User: The target is a YchJ-like middle NTF2-like domain-containing protein from Geothermobacter.

Target sequence: MKVQPMIAADPETLVRQRVEAFRRRDFGFIYDSYHPEALFRQQFPDRDGYLRYAKEEIASQMRIERFRILKARQRQERAEVIFHQLLMTASGAQESFEMALLERIGGRWLYLGSQRMDRAMFQGRPEELGFADFETAPERIFF

Starting minibinder: SKQEILLNFIKYFFSFFPLSDAAKELLIKLAEVSDEEFKAVYKENRELIKENSKNPTFTVLAGSIARHHGVSAEEADELSR

Modelled complex:
């Protein structure tokens, strides 16, 4: 079994660790943080393939400018974390909300994927966003 | 469904990485055709595929679509020659 580099004490810690890994371009951490059943692994089945792609495209074309966790909930070994972020991309600034889905396996929190909602699609203050708002999100990204 | 998952994956990348409208339409079409039709549609569009082969995002997405249809990277390369 592949050993994860760090055991996150809670699901919010894993989400923060991933943001810091993106910022320092530690794409090995990103790849290794994914749950074995994550849809991400179907799309990037080869670790070295992902690392090359991420270094070529993600590192040069995306930056997390702002990030904050709004809410989290946990039931047993499953967790959902809602966060708000501003991404600077080649296509311009993108402000969005995401709900990360996580599961704990063998004492380690792992990333299943997320659902994304553009800021413009939510008619309220970020603090008012709840888990139910993601049931009707127009874009669903489960990786 | 596997097709819906693939389309969501493709749309995620469209949100962040620039691709021409023609490239996006082709990738969606390739994701939506049957396994039996995939190779013929891929070969039919080989010029547009070659035009986009230097774009790493296009390459990753086309590879994911080919794998969805059970087509290896080597086999896909043969189709676009």
């Amino acid at each position: 079994m592949k050993v994860q580099p760090m055991i996150a004490a809670d699901p919010e810690t894993l989400v923060r660790q991933r943001v810091e890994a993106f910022r320092r371009r530690d794409f090995g951490f990103i790849y290794d943080s994914y749950h074995p059943e994550a849809l991400f692994r179907q799309q990037f089945p080869d670790r070295d393939g992902y690392l090359r792609y991420a270094k070529e495209e993600i590192a040069s074309q995306m930056r997390i400018e702002r990030f904050r966790i709004l809410k989290a909930r946990q039931r047993q070994e499953r967790a959902e974390v809602i966060f708000h972020q501003l991404l600077m991309t080649a296509s311009g600034a993108q402000e969005s909300f995401e709900m990360a889905l996580l599961e704990r396996i063998g004492g380690r929190w792992l990333y299943l994927g997320s659902q994304r909602m553009d800021r413009a699609m939510f008619q309220g203050r970020p603090e008012e966003l709840g888990f139910a708002d993601f049931e009707t999100a127009p874009e669903r990204i489960f990786f | 469904s596997k097709q819906e998952i693939l389309l969501n994956f493709i749309k995620y990348f469209f949100s962040f990485f620039p691709l021409s409208d023609a490239a996006k339409e082709l990738l969606i079409k390739l994701a939506e055709v049957s396994d039996e039709e995939f190779k013929a549609v891929y070969k039919e569009n080989r010029e547009l595929i070659k035009e986009n082969s230097k774009n790493p995002t296009f390459t990753v997405l086309a590879g994911s679509i080919a794998r969805h249809h059970g087509v290896s990277a080597e086999e896909a390369d043969e189709l676009s020659r």

All structures and binding outcomes here are computed predictions, not laboratory measurements.

The first mutant is P18Y, at a binder loop proline that rests on target A90. Is it harmful or helpful to the complex?

Reply: Very harmful, the prediction says. The binder no longer has a reliable placement on the target. Proline's rigidity may shape this loop, or tyrosine may be too large for the site.

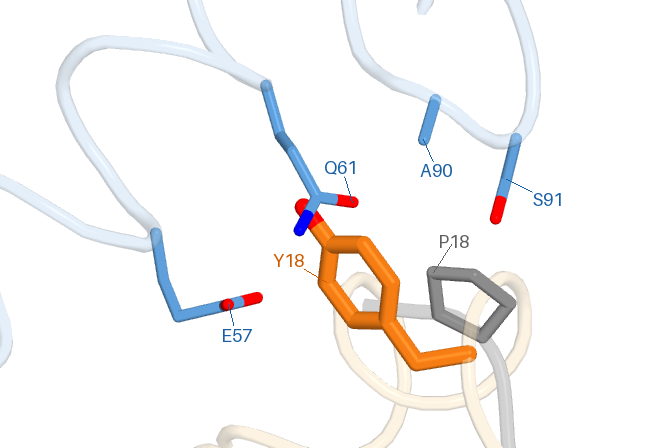
P18Y near target E57, Q61, A90 and S91, with the old side chain gray, the new one orange and target residues blue. Only one of the repeated predictions is pictured each time, with dashes for its possible hydrogen bonds; the discussion ignores those that don't recur across predictions.

User: R67, in binder helix 4, hydrogen-bonds to the backbone of target Q43 and lies against P45. Is R67Y worse at binding than the starting design?

Reply: Yes, it is predicted to be far worse, with no trustworthy bound structure. Tyrosine probably cannot match arginine's flexible reach toward backbone oxygens.

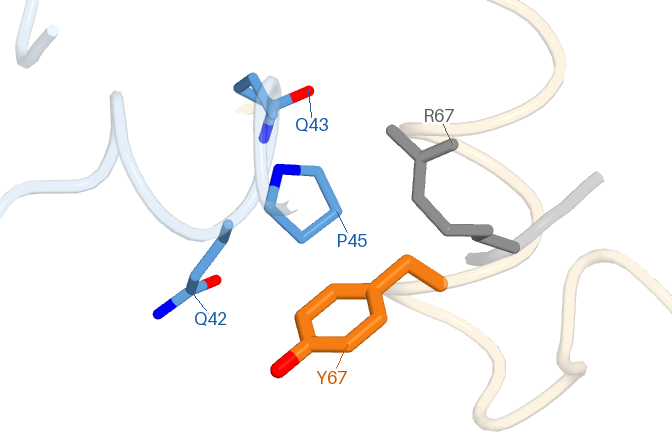
R67Y beside target Q42, Q43 and P45.

User: S64, also in helix 4, hydrogen-bonds to target Q43. In which direction does S64N push binding?

Reply: Sharply upward in the prediction, making this the best design so far. N64 nestles against Q43 and bonds to both its side chain and backbone, while binder R67 gains a bond to the backbone of target Q42. The longer amide likely reaches partners that serine cannot.

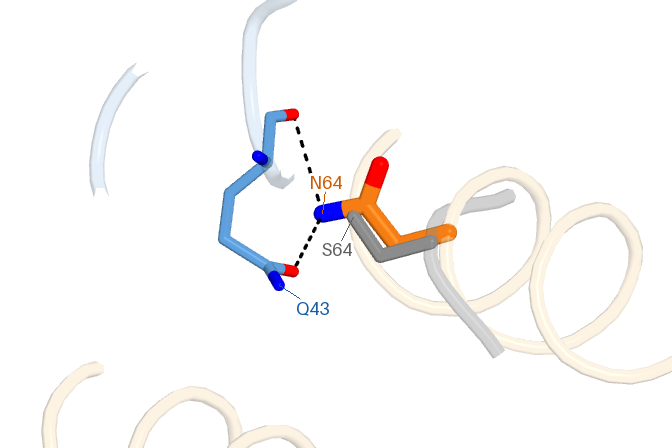
S64N beside target Q43.

User: In binder helix 1, L6 grazes target Q43, N8 grazes I141 and F143, and F9 sits against Q43, F44 and F143. Do L6T, N8V and F9M together help or harm?

Reply: They are predicted to do great harm, leaving the binder's position uncertain. Lost aromatic packing may contribute, but no one substitution can be blamed.

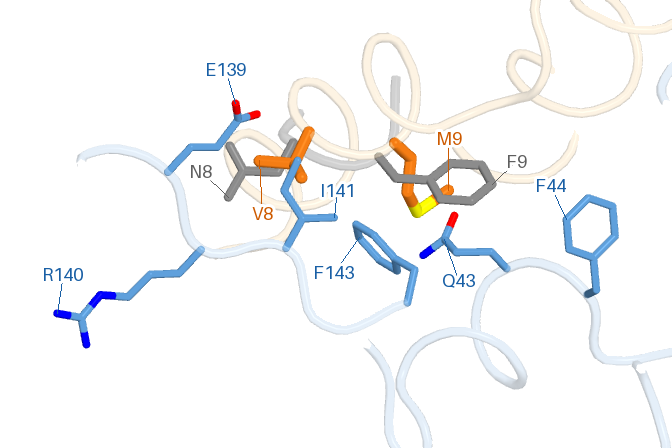
F9M and N8V near target Q43, F44, I141 and F143.

User: Is F9I alone, replacing that ring against target Q43, F44 and F143, worse than the best design so far?

Reply: No, predicted binding is better, and F9I is carried forward with S64N. I9 only brushes target Q42, Q43 and F143, but binder F13 now reaches Q43, and the backbone of binder V60 bonds to it. Phenylalanines at 9 and 13, a helical turn apart, may have been crowding each other.

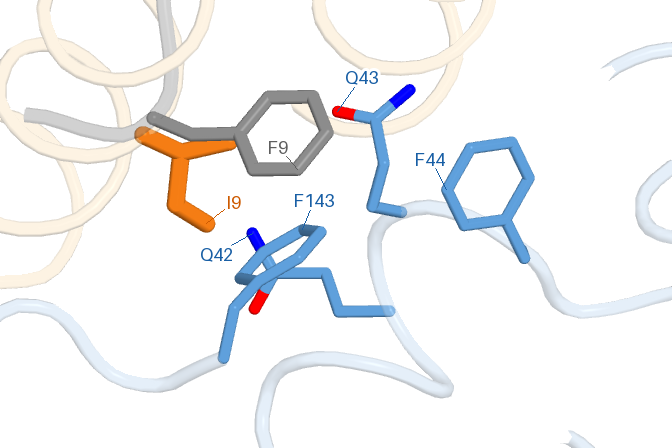
F9I among target Q42, Q43, F44 and F143.

User: Binder F13 touches target Q43, F44, Y53 and F143; binder F16 touches M62, L87, Q94 and R116; and binder F17 touches E57, I58 and M62. Which way do F13V, F16W and F17G move binding?

Reply: Steeply downward, as modelled, and no convincing complex forms. Removing two rings and enlarging a third probably disrupts the hydrophobic face, though their effects cannot be separated.

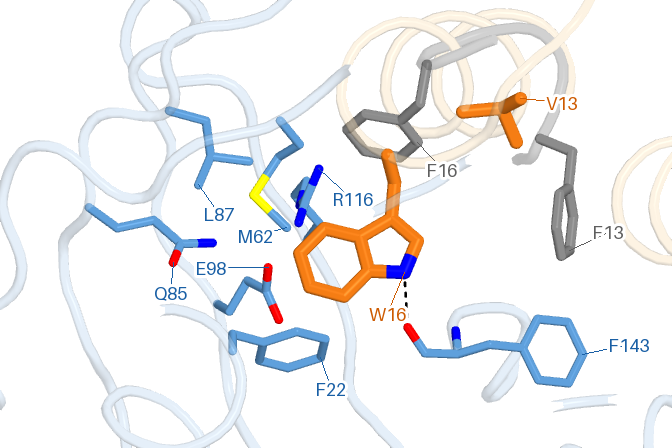
F16W and F13V near target M62, L87, R116 and F143.

User: Is F13L by itself, at the helix 1 contact with target Q43, F44, Y53 and F143, harmful or helpful?

Reply: Very harmful in the prediction, which cannot place the binder with confidence. With isoleucine at binder position 9, leucine may leave this aromatic patch underfilled.

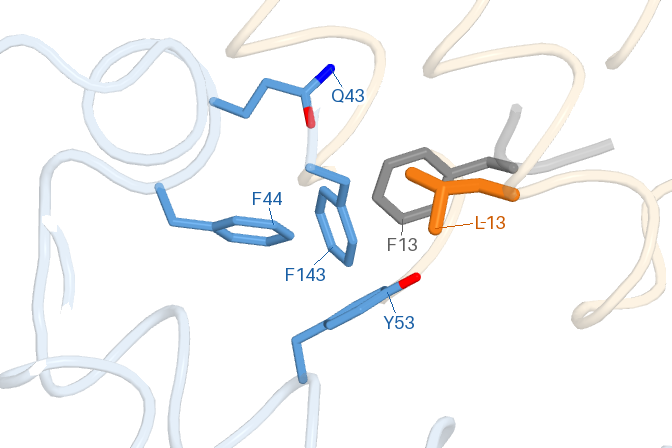
F13L beside target Q43, F44, Y53 and F143.

User: I5, early in binder helix 1, leans on target L39. Is I5V worse than the best design so far?

Reply: No, it is predicted to be equivalent, and I5 stays. Valine still meets L39, so the shorter side chain seems sufficient. Binder Y12 shifts from target I141 to F142.

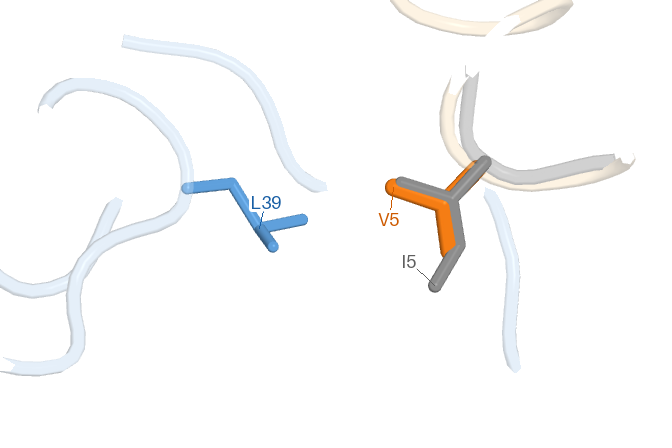
I5V beside target L39.

User: F16, in binder helix 1, covers target M62, L87, Q94 and R116. Where does F16V push binding?

Reply: Nowhere; predicted binding stays put, and F16 is retained. Valine keeps only M62. Binder P18 gains target Q61, while binder F17 and N64 lose M62 and Q42, respectively. The contacts do not explain why so much lost packing costs so little.

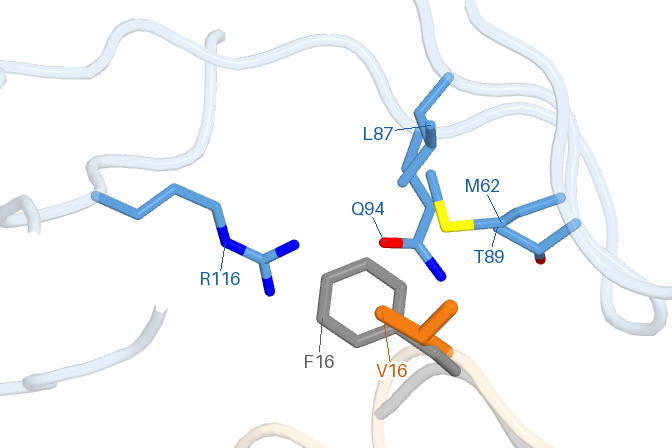
F16V near target M62, L87, Q94 and R116.

User: Binder T59 and G63, in helix 4, make no lasting target contact. Do T59S and G63A, combined with F13L at the aromatic patch, help or harm?

Reply: They greatly harm the modelled complex, which has no dependable arrangement. F13L alone does likewise, so the other two evidently fail to compensate.

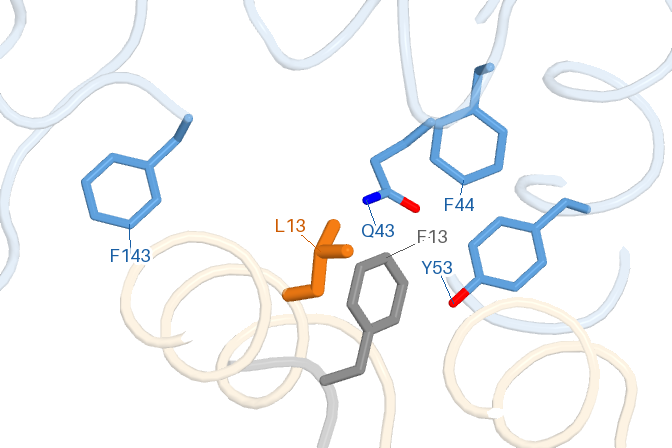
F13L near target Q43, F44, Y53 and F143.

User: F13W enlarges the ring facing target Q43, F44, Y53 and F143. Is it worse than the best design so far?

Reply: Yes, far worse by prediction. W13 keeps the three aromatic partners but loses Q43. Binder I9 gains packing on Q43, but binder I5, P56 and V60 lose their links to target L39, E56 and Q43, respectively. The extra bulk may nudge both helices out of position.

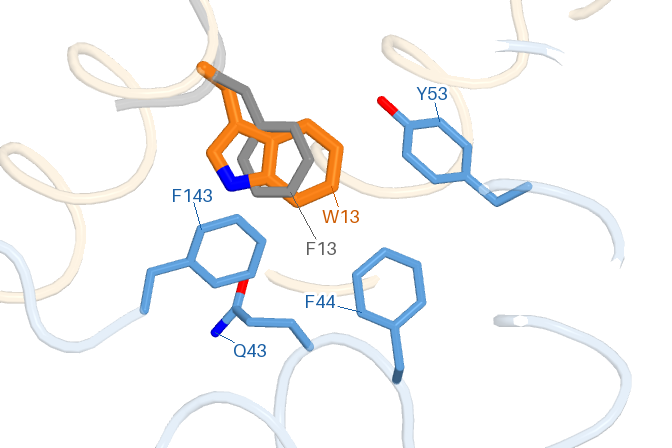
F13W among target Q43, F44, Y53 and F143.

User: Y12, in binder helix 1, lies against target I141 and F143. In which direction does Y12I send binding?

Reply: Far downward in the prediction, with no credible docking. A short, branched side chain probably cannot cover this target loop as a flat ring does.

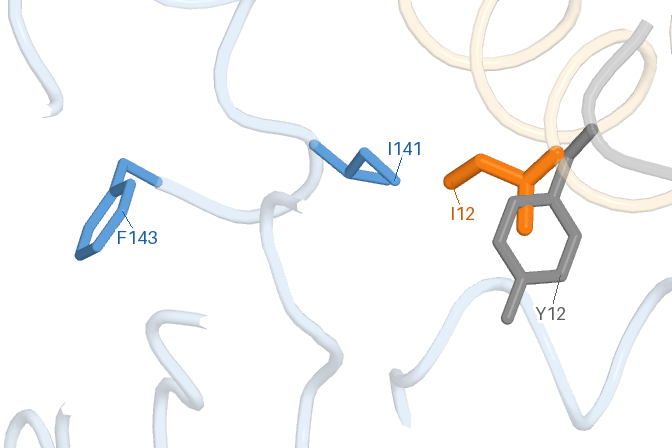
Y12I beside target I141 and F143.

User: V60, in binder helix 4, touches target F44 and Y53, and its backbone bonds to Q43. Is V60L harmful or helpful?

Reply: Harmful, as computed. Leucine keeps both aromatic contacts but loses the bond. Binder I9 and N64 gain interactions with Q43, while binder F13 loses it and I5 leaves target L39. The longer side chain may shift an already snug fit.

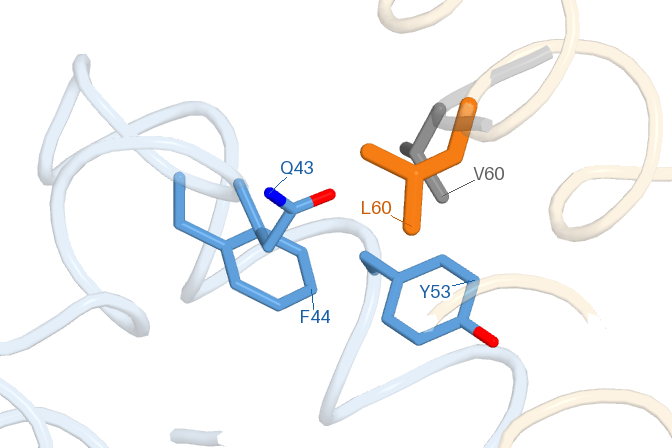
V60L beside target Q43, F44 and Y53.

User: Along the same helix, T57 bonds to target Y53, L61 skims Q43, and R67 bonds to the Q42 and Q43 backbone. Is a mutant with T57V, L61P and R67F worse than the best design so far?

Reply: Yes, it is expected to bind far worse, and its placement is unresolved. Two hydrogen-bonding side chains disappear and proline can break the helix; any of these could be responsible.

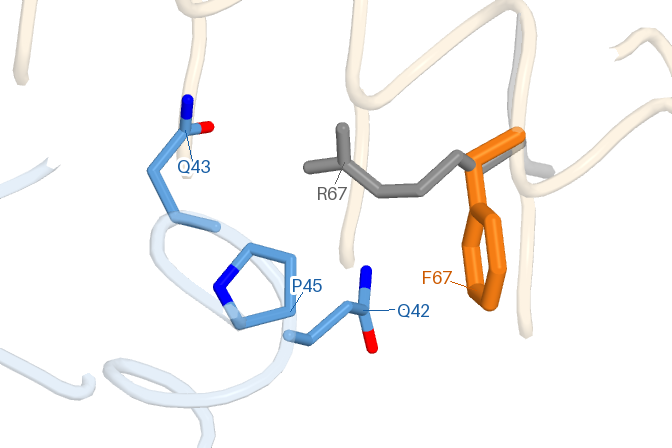
R67F near target Q42, Q43 and P45.

User: Binder I10 in helix 1 and R46 in helix 3 have no regular target partners. Which way do I10M and R46K, with F13L at the aromatic patch, move binding?

Reply: Strongly downward, the prediction says. M10 and K46 remain unengaged, and L13 keeps only target F143. Binder I9 gains target Q43 and binder S15 bonds to target S91, but these apparently cannot replace the packing on F44 and Y53.

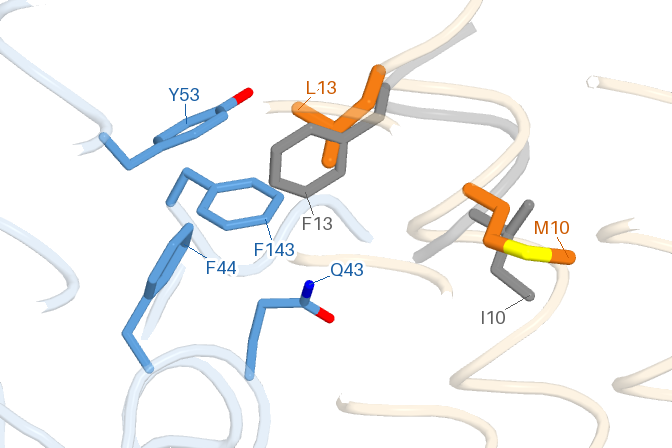
F13L and I10M with target Q43, F44, Y53 and F143.

User: In the best design so far, binder N8 hydrogen-bonds to target E139. Does N8S help or harm?

Reply: Neither; it is predicted to be roughly neutral, and N8 stays. Serine loses the bond and just grazes target I141, suggesting that the bond contributes little.

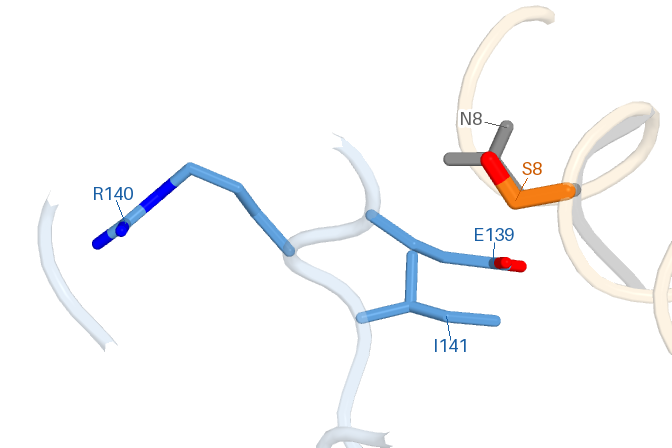
N8S near target E139, R140 and I141.

User: A22, in binder helix 2, has no consistent target contact. Is A22E worse than the best design so far?

Reply: No, computed binding is equivalent, and A22 stays. Glutamate finds no partner either, so its charge probably faces solvent.

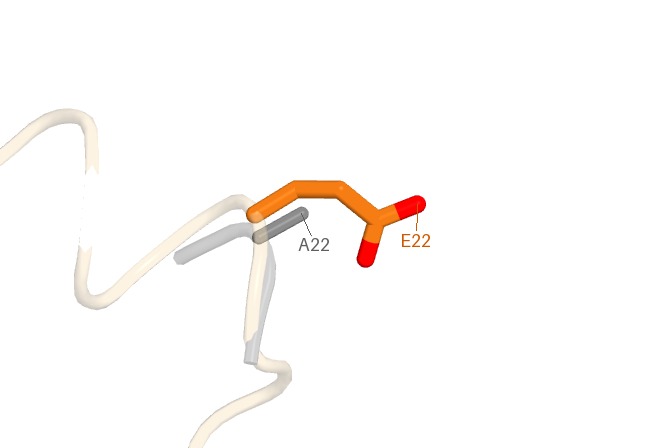
A22E, with no target residue close enough to show.

User: T57, in binder helix 4, rests against target Y53 and hydrogen-bonds to it. In which direction does T57K push binding?

Reply: Far downward in the prediction, so T57 stays. The binder finds no reliable position on the target. A long, charged lysine probably cannot reproduce threonine's close fit and hydroxyl bond to Y53.

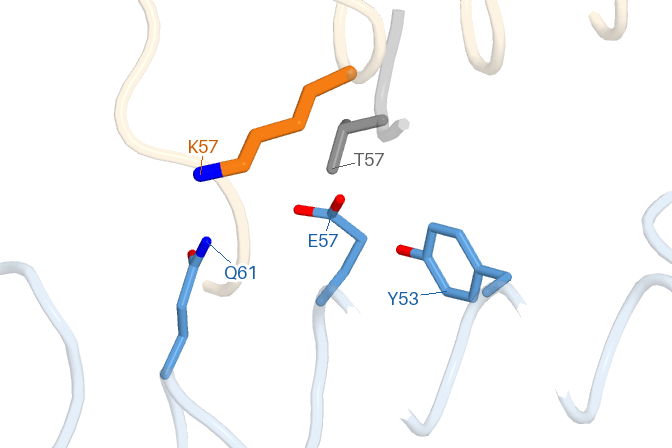
T57K near target Y53, E57 and Q61.

User: In binder helix 1, K2 has no stable target contact, I9 brushes target Q42, Q43 and F143, and F13 sits against Q43, F44, Y53 and F143. Are K2E, I9F and F13L together harmful or helpful?

Reply: Helpful in the prediction, and all three are kept. F9 presses against target Q43, F44 and F143, L13 only skims Y53, and E2 remains unengaged. Binder E4 gains target I141, and binder I5 and N8 gain F143, although binder Y12, F16 and V60 each give up an interaction. The ring at 9 plausibly makes up for the one removed at 13, but no mutant separates that effect from K2E.

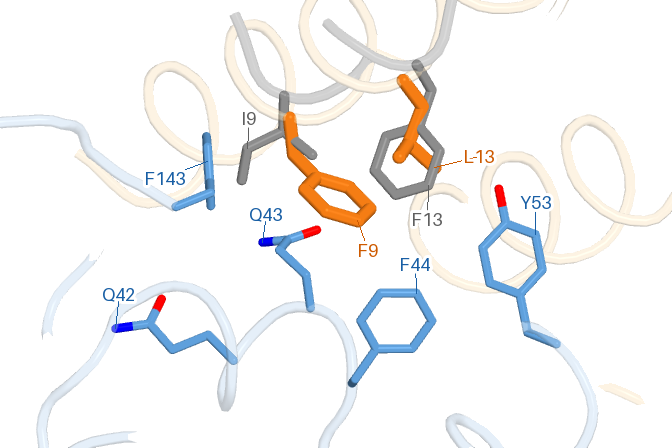
I9F and F13L among target Q42, Q43, F44, Y53 and F143.

User: Which design is best overall?

Reply: That one. It differs from the start by K2E, F13L and S64N and is predicted to bind far better.

Final sequence: SEQEILLNFIKYLFSFFPLSDAAKELLIKLAEVSDEEFKAVYKENRELIKENSKNPTFTVLAGNIARHHGVSAEEADELSR

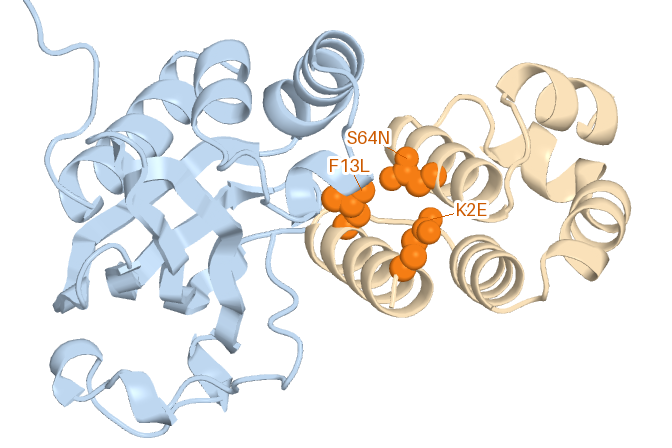
The final complex, with the target pale blue, the binder pale orange and side chains that differ from the start as orange spheres.

User: What does this target want from a binder?

Reply: The predictions favor hydrophobic packing around target F44, Y53 and F143, edged by hydrogen bonds. On the binder, one phenylalanine at 9 or 13, as in F9 with L13 or I9 with F13, does better than two or none. The predictions also favor an aromatic Y12, a compact V60 and proline at 18. Binder F17 contacts the target helix around I58, but is never varied alone.

For hydrogen bonds, they favor an amide at binder position 64 to engage target Q43, and arginine at 67 to reach the backbone around Q42. Binder positions 5, 8 and 16 tolerate the smaller residues tried, and 22 accepts a charge. The substitutions predicted to be worth avoiding add bulk at 13, 18 or 60, remove the ring at 12, or replace the hydrogen-bonding T57 or R67.